# A minibinder against a helical face of RNA polymerase subunit beta

An arginine stands out among the alanines and valines of the last helix in our target, a sequence from the DNA-directed RNA polymerase subunit beta of Nocardia panacis.

Target sequence: METKADPADTSEARYTHYRNVFGLPATLDFGTGRITVRTSPSLGAVVMPADLGEWVRAHLTRASGGCPPIMCDPVSGRWTALVCPDTGRPDRDLYRKLGRLGVALIGVGLDVDLPTPALAGVEHRGWVVEPCEDAALPPWVVVSAAIGACVVRMALDA

Starting binder: SVSKAVKKLIDKILAASGPDAGDRLLKQFKKDPKGVIEYLQKFKDKISPIQSMAIDVIADNLDLFKSALDSGSDKVDELLDKLPN

Co-folded model of the target and the binder:
Amino acid sequence: METKADPADTSEARYTHYRNVFGLPATLDFGTGRITVRTSPSLGAVVMPADLGEWVRAHLTRASGGCPPIMCDPVSGRWTALVCPDTGRPDRDLYRKLGRLGVALIGVGLDVDLPTPALAGVEHRGWVVEPCEDAALPPWVVVSAAIGACVVRMALDA
Amino acid sequence: SVSKAVKKLIDKILAASGPDAGDRLLKQFKKDPKGVIEYLQKFKDKISPIQSMAIDVIADNLDLFKSALDSGSDKVDELLDKLPN
Repeated sequence: METKADPADTSEARYTHYRNVFGLPATLDFGTGRITVRTSPSLGAVVMPADLGEWVRAHLTRASGGCPPIMCDPVSGRWTALVCPDTGRPDRDLYRKLGRLGVALIGVGLDVDLPTPALAGVEHRGWVVEPCEDAALPPWVVVSAAIGACVVRMALDA
Repeated sequence: SVSKAVKKLIDKILAASGPDAGDRLLKQFKKDPKGVIEYLQKFKDKISPIQSMAIDVIADNLDLFKSALDSGSDKVDELLDKLPN
């Protein structure tokens, strides 16, 4: 868990940074300090196991389009990548196959937690890959293709 | 090499069917890639989800994998970078 007791690192400061620097449509719950972003036709989230996530991160880091922002839930260890969703028809067969791998695309209109500062006893997501200033989120089709390539690589290497 | 990696995957899928099947099926893959994939797909309920999806990705890109095997390519990473994005 990458947390520090920095008095300048507050939920409000991070919320402002997410909105103004990274362009994420974050919401701050003043009562809890929780920061969320809501999935929409322009912002999606993909949850995956950490081992698959490591392969996908390495693959996309080599790609010309770059790697999406990725965060880790410290309790489950699962990774969440932010993507630009497809506007087309859902591929139900692909979603079923991904589900067997532990991969889930978060539905539209749902809240996704963003990392917040460390507070005593409060759950803390961390960034595996930080968002880039003014960077567009990669399309879901690019990320799902990366998952497919990584799955073959994992199967061939194992 | 691509050939060695594909043989290894086949051997793991067929572990319950006996040793050394990978060499035979790899040779058959060069002649009839669709037939080998259809045969391997019969094992999808007995293999990991990773292996199962890997077979599907290979099935969707048969010409690419056959070409890499025919040319004796050593570069698995280069092959996988050519998969559709």

That arginine, target Arg153, forms salt bridges with Asp77 and Asp81 on helix 5 of the 85-residue binder. Binder helix 4 lies across target Leu101, Val151 and Val152, while helix 1 meets the target's C-terminal tip. All structures and changes in binding described here come from computation, not measurement. Each candidate is made from, and compared with, the best design so far, called the parent.

## Helix 1 and the target's tip

The first candidate combines Leu9Lys in helix 1 with Phe65Met in helix 4. Leu9 rests against target Ala155 and Leu156, and Phe65 against Val152. Predicted binding is sharply reduced, and no reliable complex emerges. Burying a charge at position 9 is a plausible cause, though losing the aromatic ring may contribute.

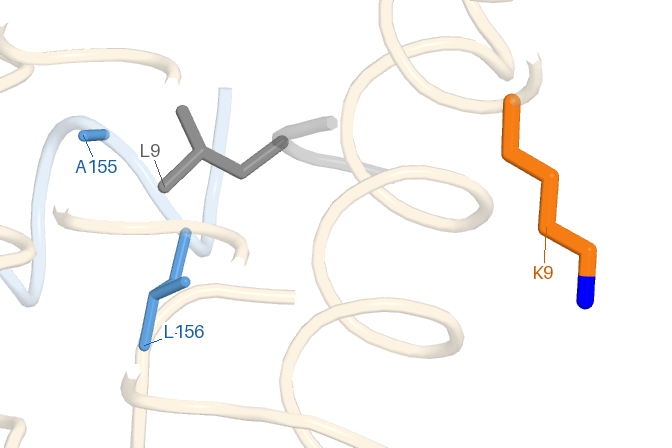
Leu9Lys is overlaid on the parent's pose, with the old side chain gray, the new one orange, and target Ala155 and Leu156 blue. Here and below, any dashes link polar atoms that lie close in one sampled model; a bond that most other predictions lack is treated as absent in the text.

Lys8Met removes a lysine that hydrogen-bonds to the backbone of target Ala158, while Ser67Glu changes a helix 4 residue with no steady target contact. The pair is predicted to boost binding and gives the new parent. Met8 only grazes target Leu156 and Glu67 stays clear, but binder Lys12 gains hydrogen bonds to the backbone of Ala155 and Leu156, and Asp77 a backbone hydrogen bond to Arg153. The benefit may therefore be indirect.

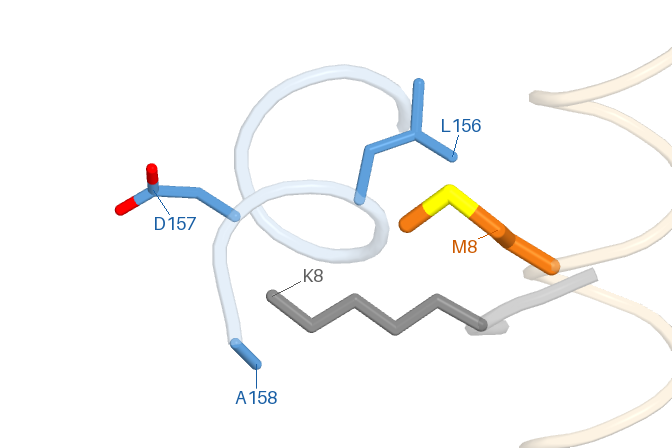
Lys8Met is shown beside target Leu156, Asp157 and Ala158.

Next, Met8Lys restores the lysine near target Leu156, and Gln51Leu replaces a helix 4 residue that brushes Ala155. Predicted binding is essentially unchanged, so the parent stays. Lys8 lies against Leu156 and bonds to its backbone, but Lys12 loses its own bond there, perhaps an even trade.

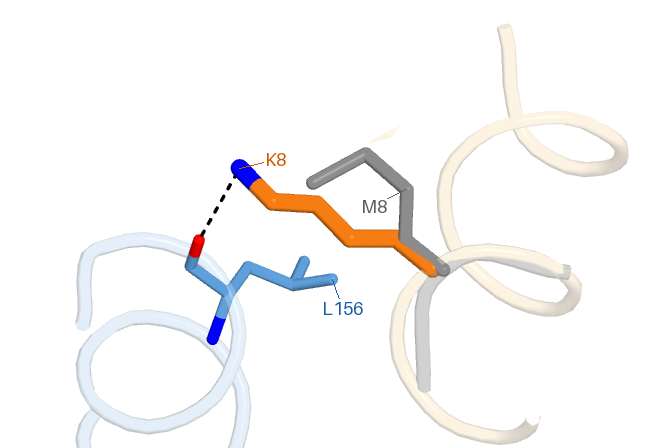
Met8Lys is shown beside target Leu156.

Met8Lys now comes with Pro84Ser, in the binder's tail, where the proline skims target Ala145. Again predicted binding hardly moves, and neither is kept. Ser84 contacts target His59 and Ala145, hydrogen-bonding to the histidine, and Lys8 bonds to the backbone of Asp157. The bonds recently gained by Lys12 and Asp77 disappear, which may cancel these additions.

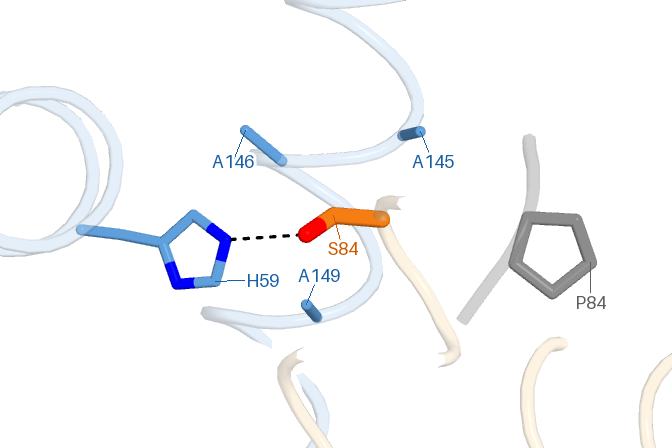
Pro84Ser appears with target His59, Ala145, Ala146 and Ala149, the parent overlaid on the new pose.

## The central patch and its borders

Val57His and Leu83Phe enlarge two side chains: Val57 in helix 4 covers target Gly148 and Val152, and Leu83 in the tail covers Ala149. Together they are predicted to diminish binding greatly, leaving no dependable pose. Glycine and alanine let a partner approach closely, so there may be too little room for rings.

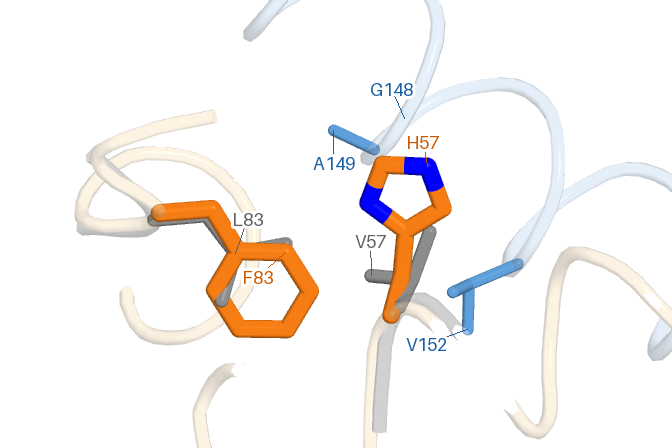
Val57His and Leu83Phe are shown with target Gly148, Ala149 and Val152.

Lys12Leu removes the helix 1 amine that bonds to the backbone of target Ala155, Leu156 and Ala158. Its companion, Ser52Glu, alters a helix 4 position without a regular partner. Predicted binding is reduced. Leu12 leans on Ala155 and Glu52 forms a salt bridge with target Arg100, but these apparently cannot repay the lost hydrogen bonds.

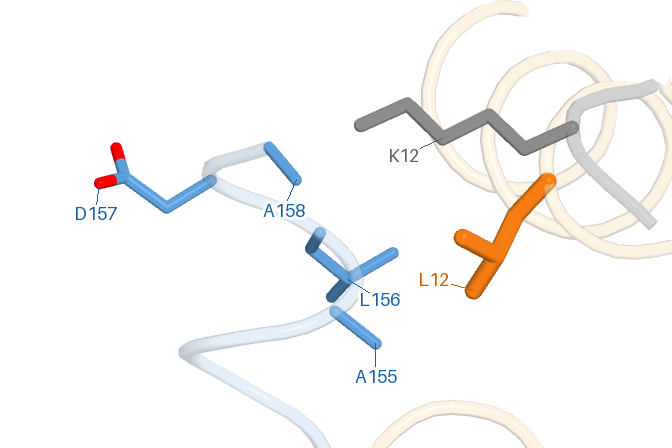
Lys12Leu is shown with target Ala155, Leu156, Asp157 and Ala158.

Met53Lys and Asp70Ser both fall in helix 4. Met53 nestles among target Leu98, Leu101 and Val151, whereas Asp70 makes no lasting contact. Predicted binding drops steeply, and the binder cannot be placed with confidence. The likelier cause is a charge pushed into that hydrophobic cluster, close to target Lys97.

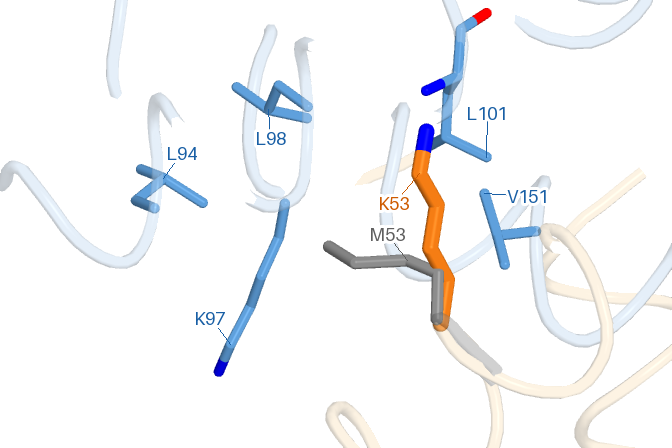
Met53Lys is overlaid on the parent's pose among target Leu94, Lys97, Leu98, Leu101 and Val151.

Ile50Thr changes the helix 4 residue touching target Leu101, Val151, Met154 and Ala155, and Asp81Ser removes the carboxylate bridging target Arg62 and Arg153. This candidate is predicted to diminish binding severely. No trustworthy pose remains, and either lost hydrophobic packing or lost charge pairing could be responsible.

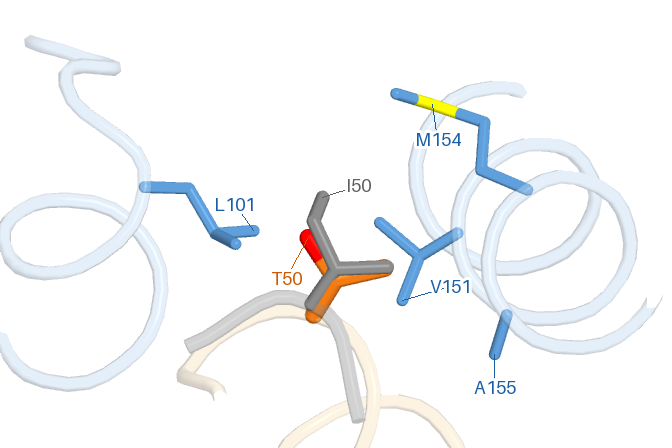
Ile50Thr is shown among target Leu101, Val151, Met154 and Ala155.

## The loops and the rim

In the tail, Leu83Asp and Asn85Ser replace residues that sit against target Ala149 and Val141, respectively. Predicted binding is much reduced, with no well-defined complex. An aspartate would probably shed water against Ala149 without finding a polar partner in return.

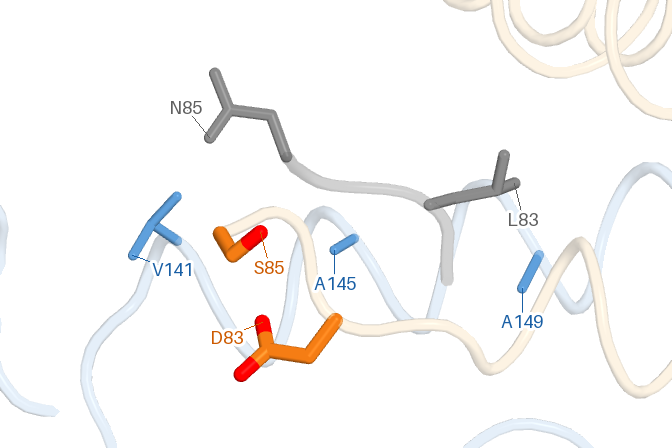
Leu83Asp and Asn85Ser are overlaid on the parent's pose near target Val141, Ala145 and Ala149.

Gly18Ile alters a loop residue with no steady target contact, and Gln51Leu revisits the light touch on target Ala155. Predicted binding is improved, and both substitutions pass into the parent. Ile18 still has no partner and Leu51 remains marginal, while Lys12 settles against Ala155 and gives up its bond to Leu156. These contacts do not clearly explain the gain.

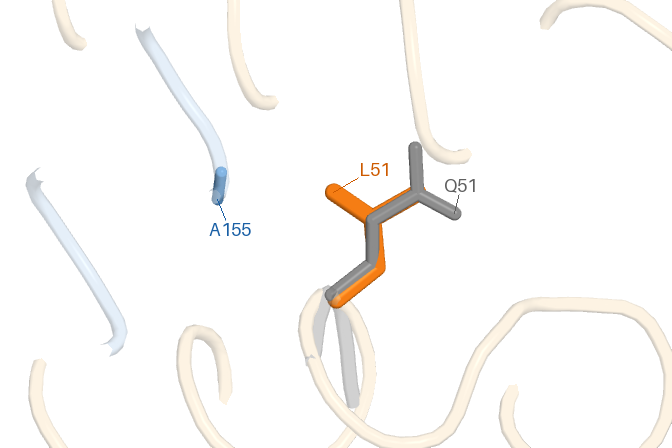
Gln51Leu is shown beside target Ala155.

## Along the target's C-terminal helix

Leu9Glu and Ile50Met change two neighbours of target Ala155, with Leu9 also touching Leu156 and Ile50 reaching Leu101, Val151 and Met154. The pair is predicted to diminish binding drastically, and the pose becomes uncertain. A charge at position 9 is again suspect, although methionine may also fit less snugly than branched isoleucine.

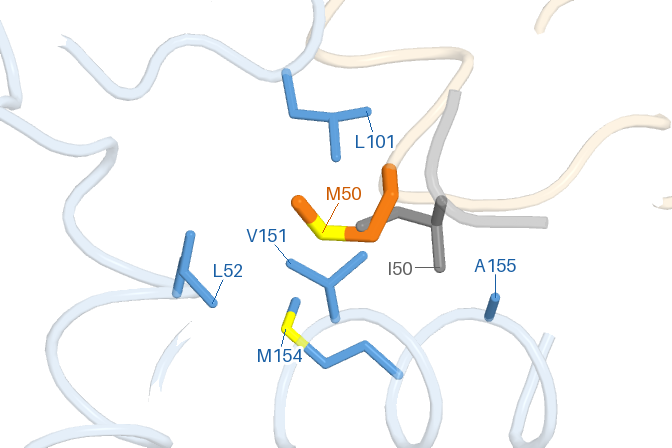
Ile50Met is shown among target Leu52, Leu101, Val151, Met154 and Ala155.

Lys12Glu reverses the charge of a residue now lying against target Ala155 and Leu156, while Lys31Asn sits off the interface in helix 2. Predicted binding is strongly reduced. Glu12 scarcely reaches Ala155 and Ala158, though binder Met53 picks up target Leu98. A carboxylate cannot donate hydrogen bonds and is probably repelled by the carbonyls exposed at the helix end.

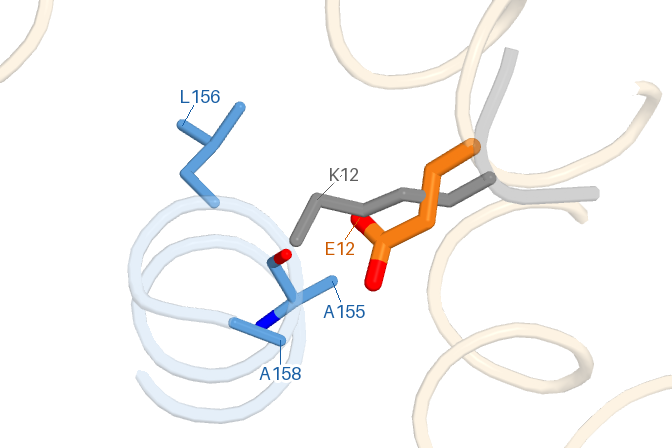
Lys12Glu is shown with target Ala155, Leu156 and Ala158.

Lys12Tyr puts a ring at the same spot, together with Lys44Glu in helix 3, where the lysine just reaches target Arg100. Predicted binding falls far below the parent's, without a credible pose. Tyrosine may be too rigid and bulky to replace the lysine, but its effect cannot be separated from that of Glu44.

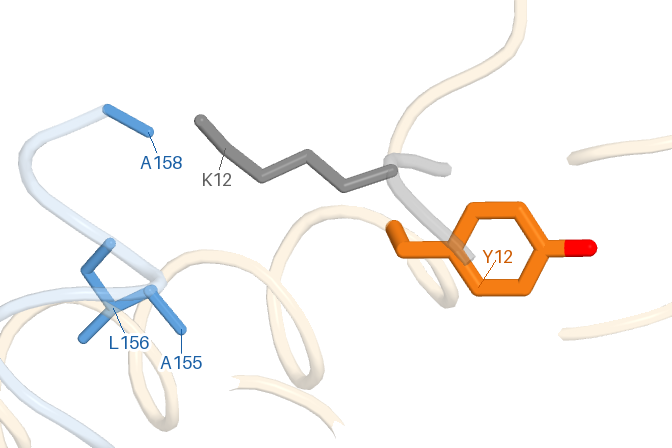
Lys12Tyr is overlaid on the parent's pose near target Ala155, Leu156 and Ala158.

Leu9Phe enlarges the side chain on target Ala155 and Leu156, and Asp81Asn neutralizes the partner of target Arg62 and Arg153. Predicted binding is greatly reduced. Phe9 keeps the leucine's neighbours, but Asn81 loses the salt bridges and only grazes target His59 and Arg153. With just minor packing shifts elsewhere, the missing charge is the likeliest explanation.

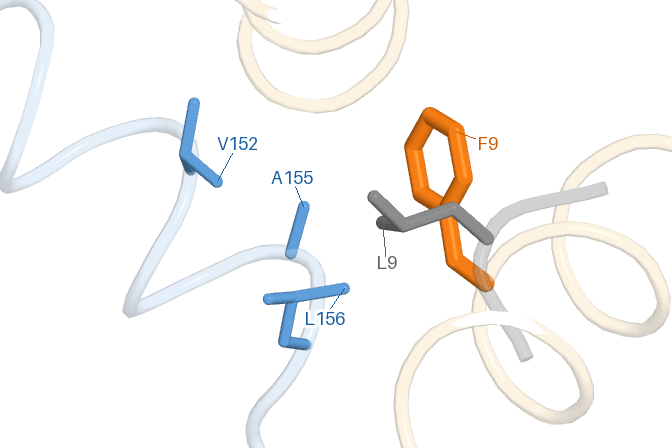
Leu9Phe is shown with target Val152, Ala155 and Leu156.

Ala5Pro changes a helix 1 contact with target Leu156, and Leu80Phe a helix 5 contact with Val152 and Arg153. The result is a large loss of predicted binding and no convincing complex. Proline may distort its helix, and phenylalanine may crowd a closely fitted surface.

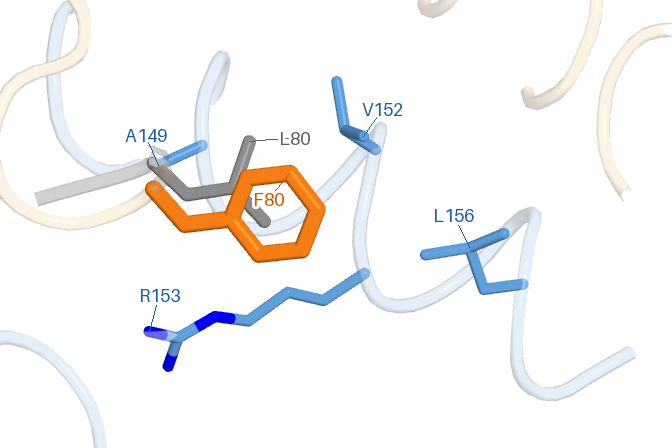
Leu80Phe is shown with target Ala149, Val152, Arg153 and Leu156.

Met8Lys and Pro84Ser return, now in the parent carrying Ile18 and Leu51, where the old residues lightly touch target Leu156 and Ala145. This time they are predicted to boost binding, and both are kept. Lys8 rests on Leu156 and bonds to its backbone, while Ser84 merely skims Ala145. Binder Lys12 and Asn85 lose their packing against Ala155 and Val141, respectively. The Lys8 contact may help, but it also appeared in a neutral candidate, and this very pair was neutral earlier, so the benefit seems to depend on context.

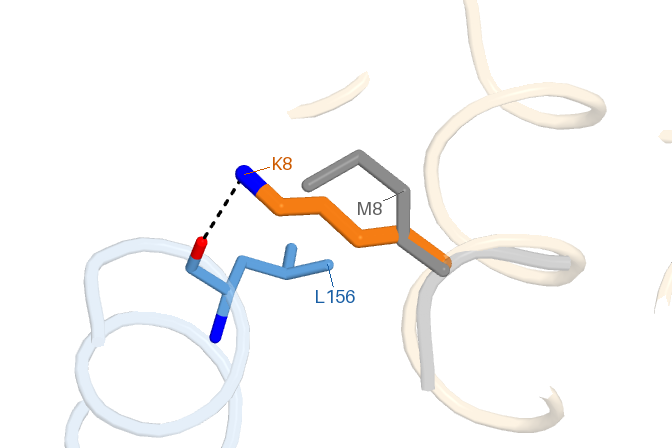
Met8Lys is shown next to target Leu156.

Ile50Glu and Met53Lys introduce opposite charges where both old residues cover target Leu101 and Val151. Predicted binding is severely reduced, and no reliable pose is found. Even if the charges could pair, they would probably be a poor match for this nonpolar surface.

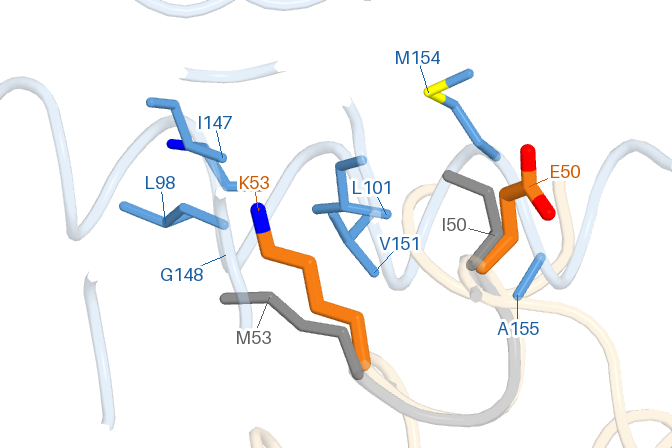
Ile50Glu and Met53Lys are overlaid on the parent's pose among target Leu98, Leu101, Ile147, Gly148, Val151, Met154 and Ala155.

## The whole interface

The best design carries Gly18Ile, Gln51Leu, Ser67Glu and Pro84Ser, with position 8 back to lysine. Its predicted binding is greatly improved over the start, and its interface is modelled with confidence.

Final binder: SVSKAVKKLIDKILAASIPDAGDRLLKQFKKDPKGVIEYLQKFKDKISPILSMAIDVIADNLDLFKEALDSGSDKVDELLDKLSN

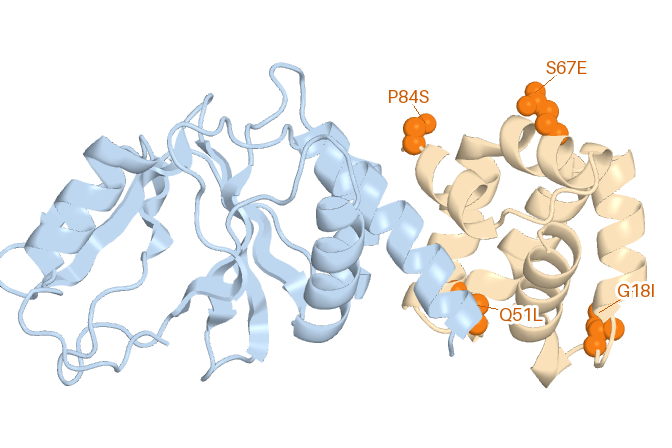
The final complex shows the target in pale blue and the binder in pale orange, with side chains that differ from the start as orange spheres.

The predictions favor keeping a closely fitted hydrophobic face: binder Ile50 and Met53 over target Leu101 and Val151, Ala54, Val57 and Leu80 around target Val152, Leu83 on target Ala149, and Ala5 and Leu9 on target Leu156. Around it they favor complementary charges, with binder Asp77 and Asp81 at target Arg153, Asp81 also at target Arg62, and Asp56 at target Lys97. Binder Lys12, and less decisively Lys8, supplies hydrogen bonds to the target's terminal backbone.

Because substitutions come in pairs, and some contact positions are never varied, these preferences remain inferences. They argue against charges or larger rings in the hydrophobic face, against neutralizing Asp81, and against replacing Lys12. The predicted gains come from the rim and beyond, with the central side chains left intact.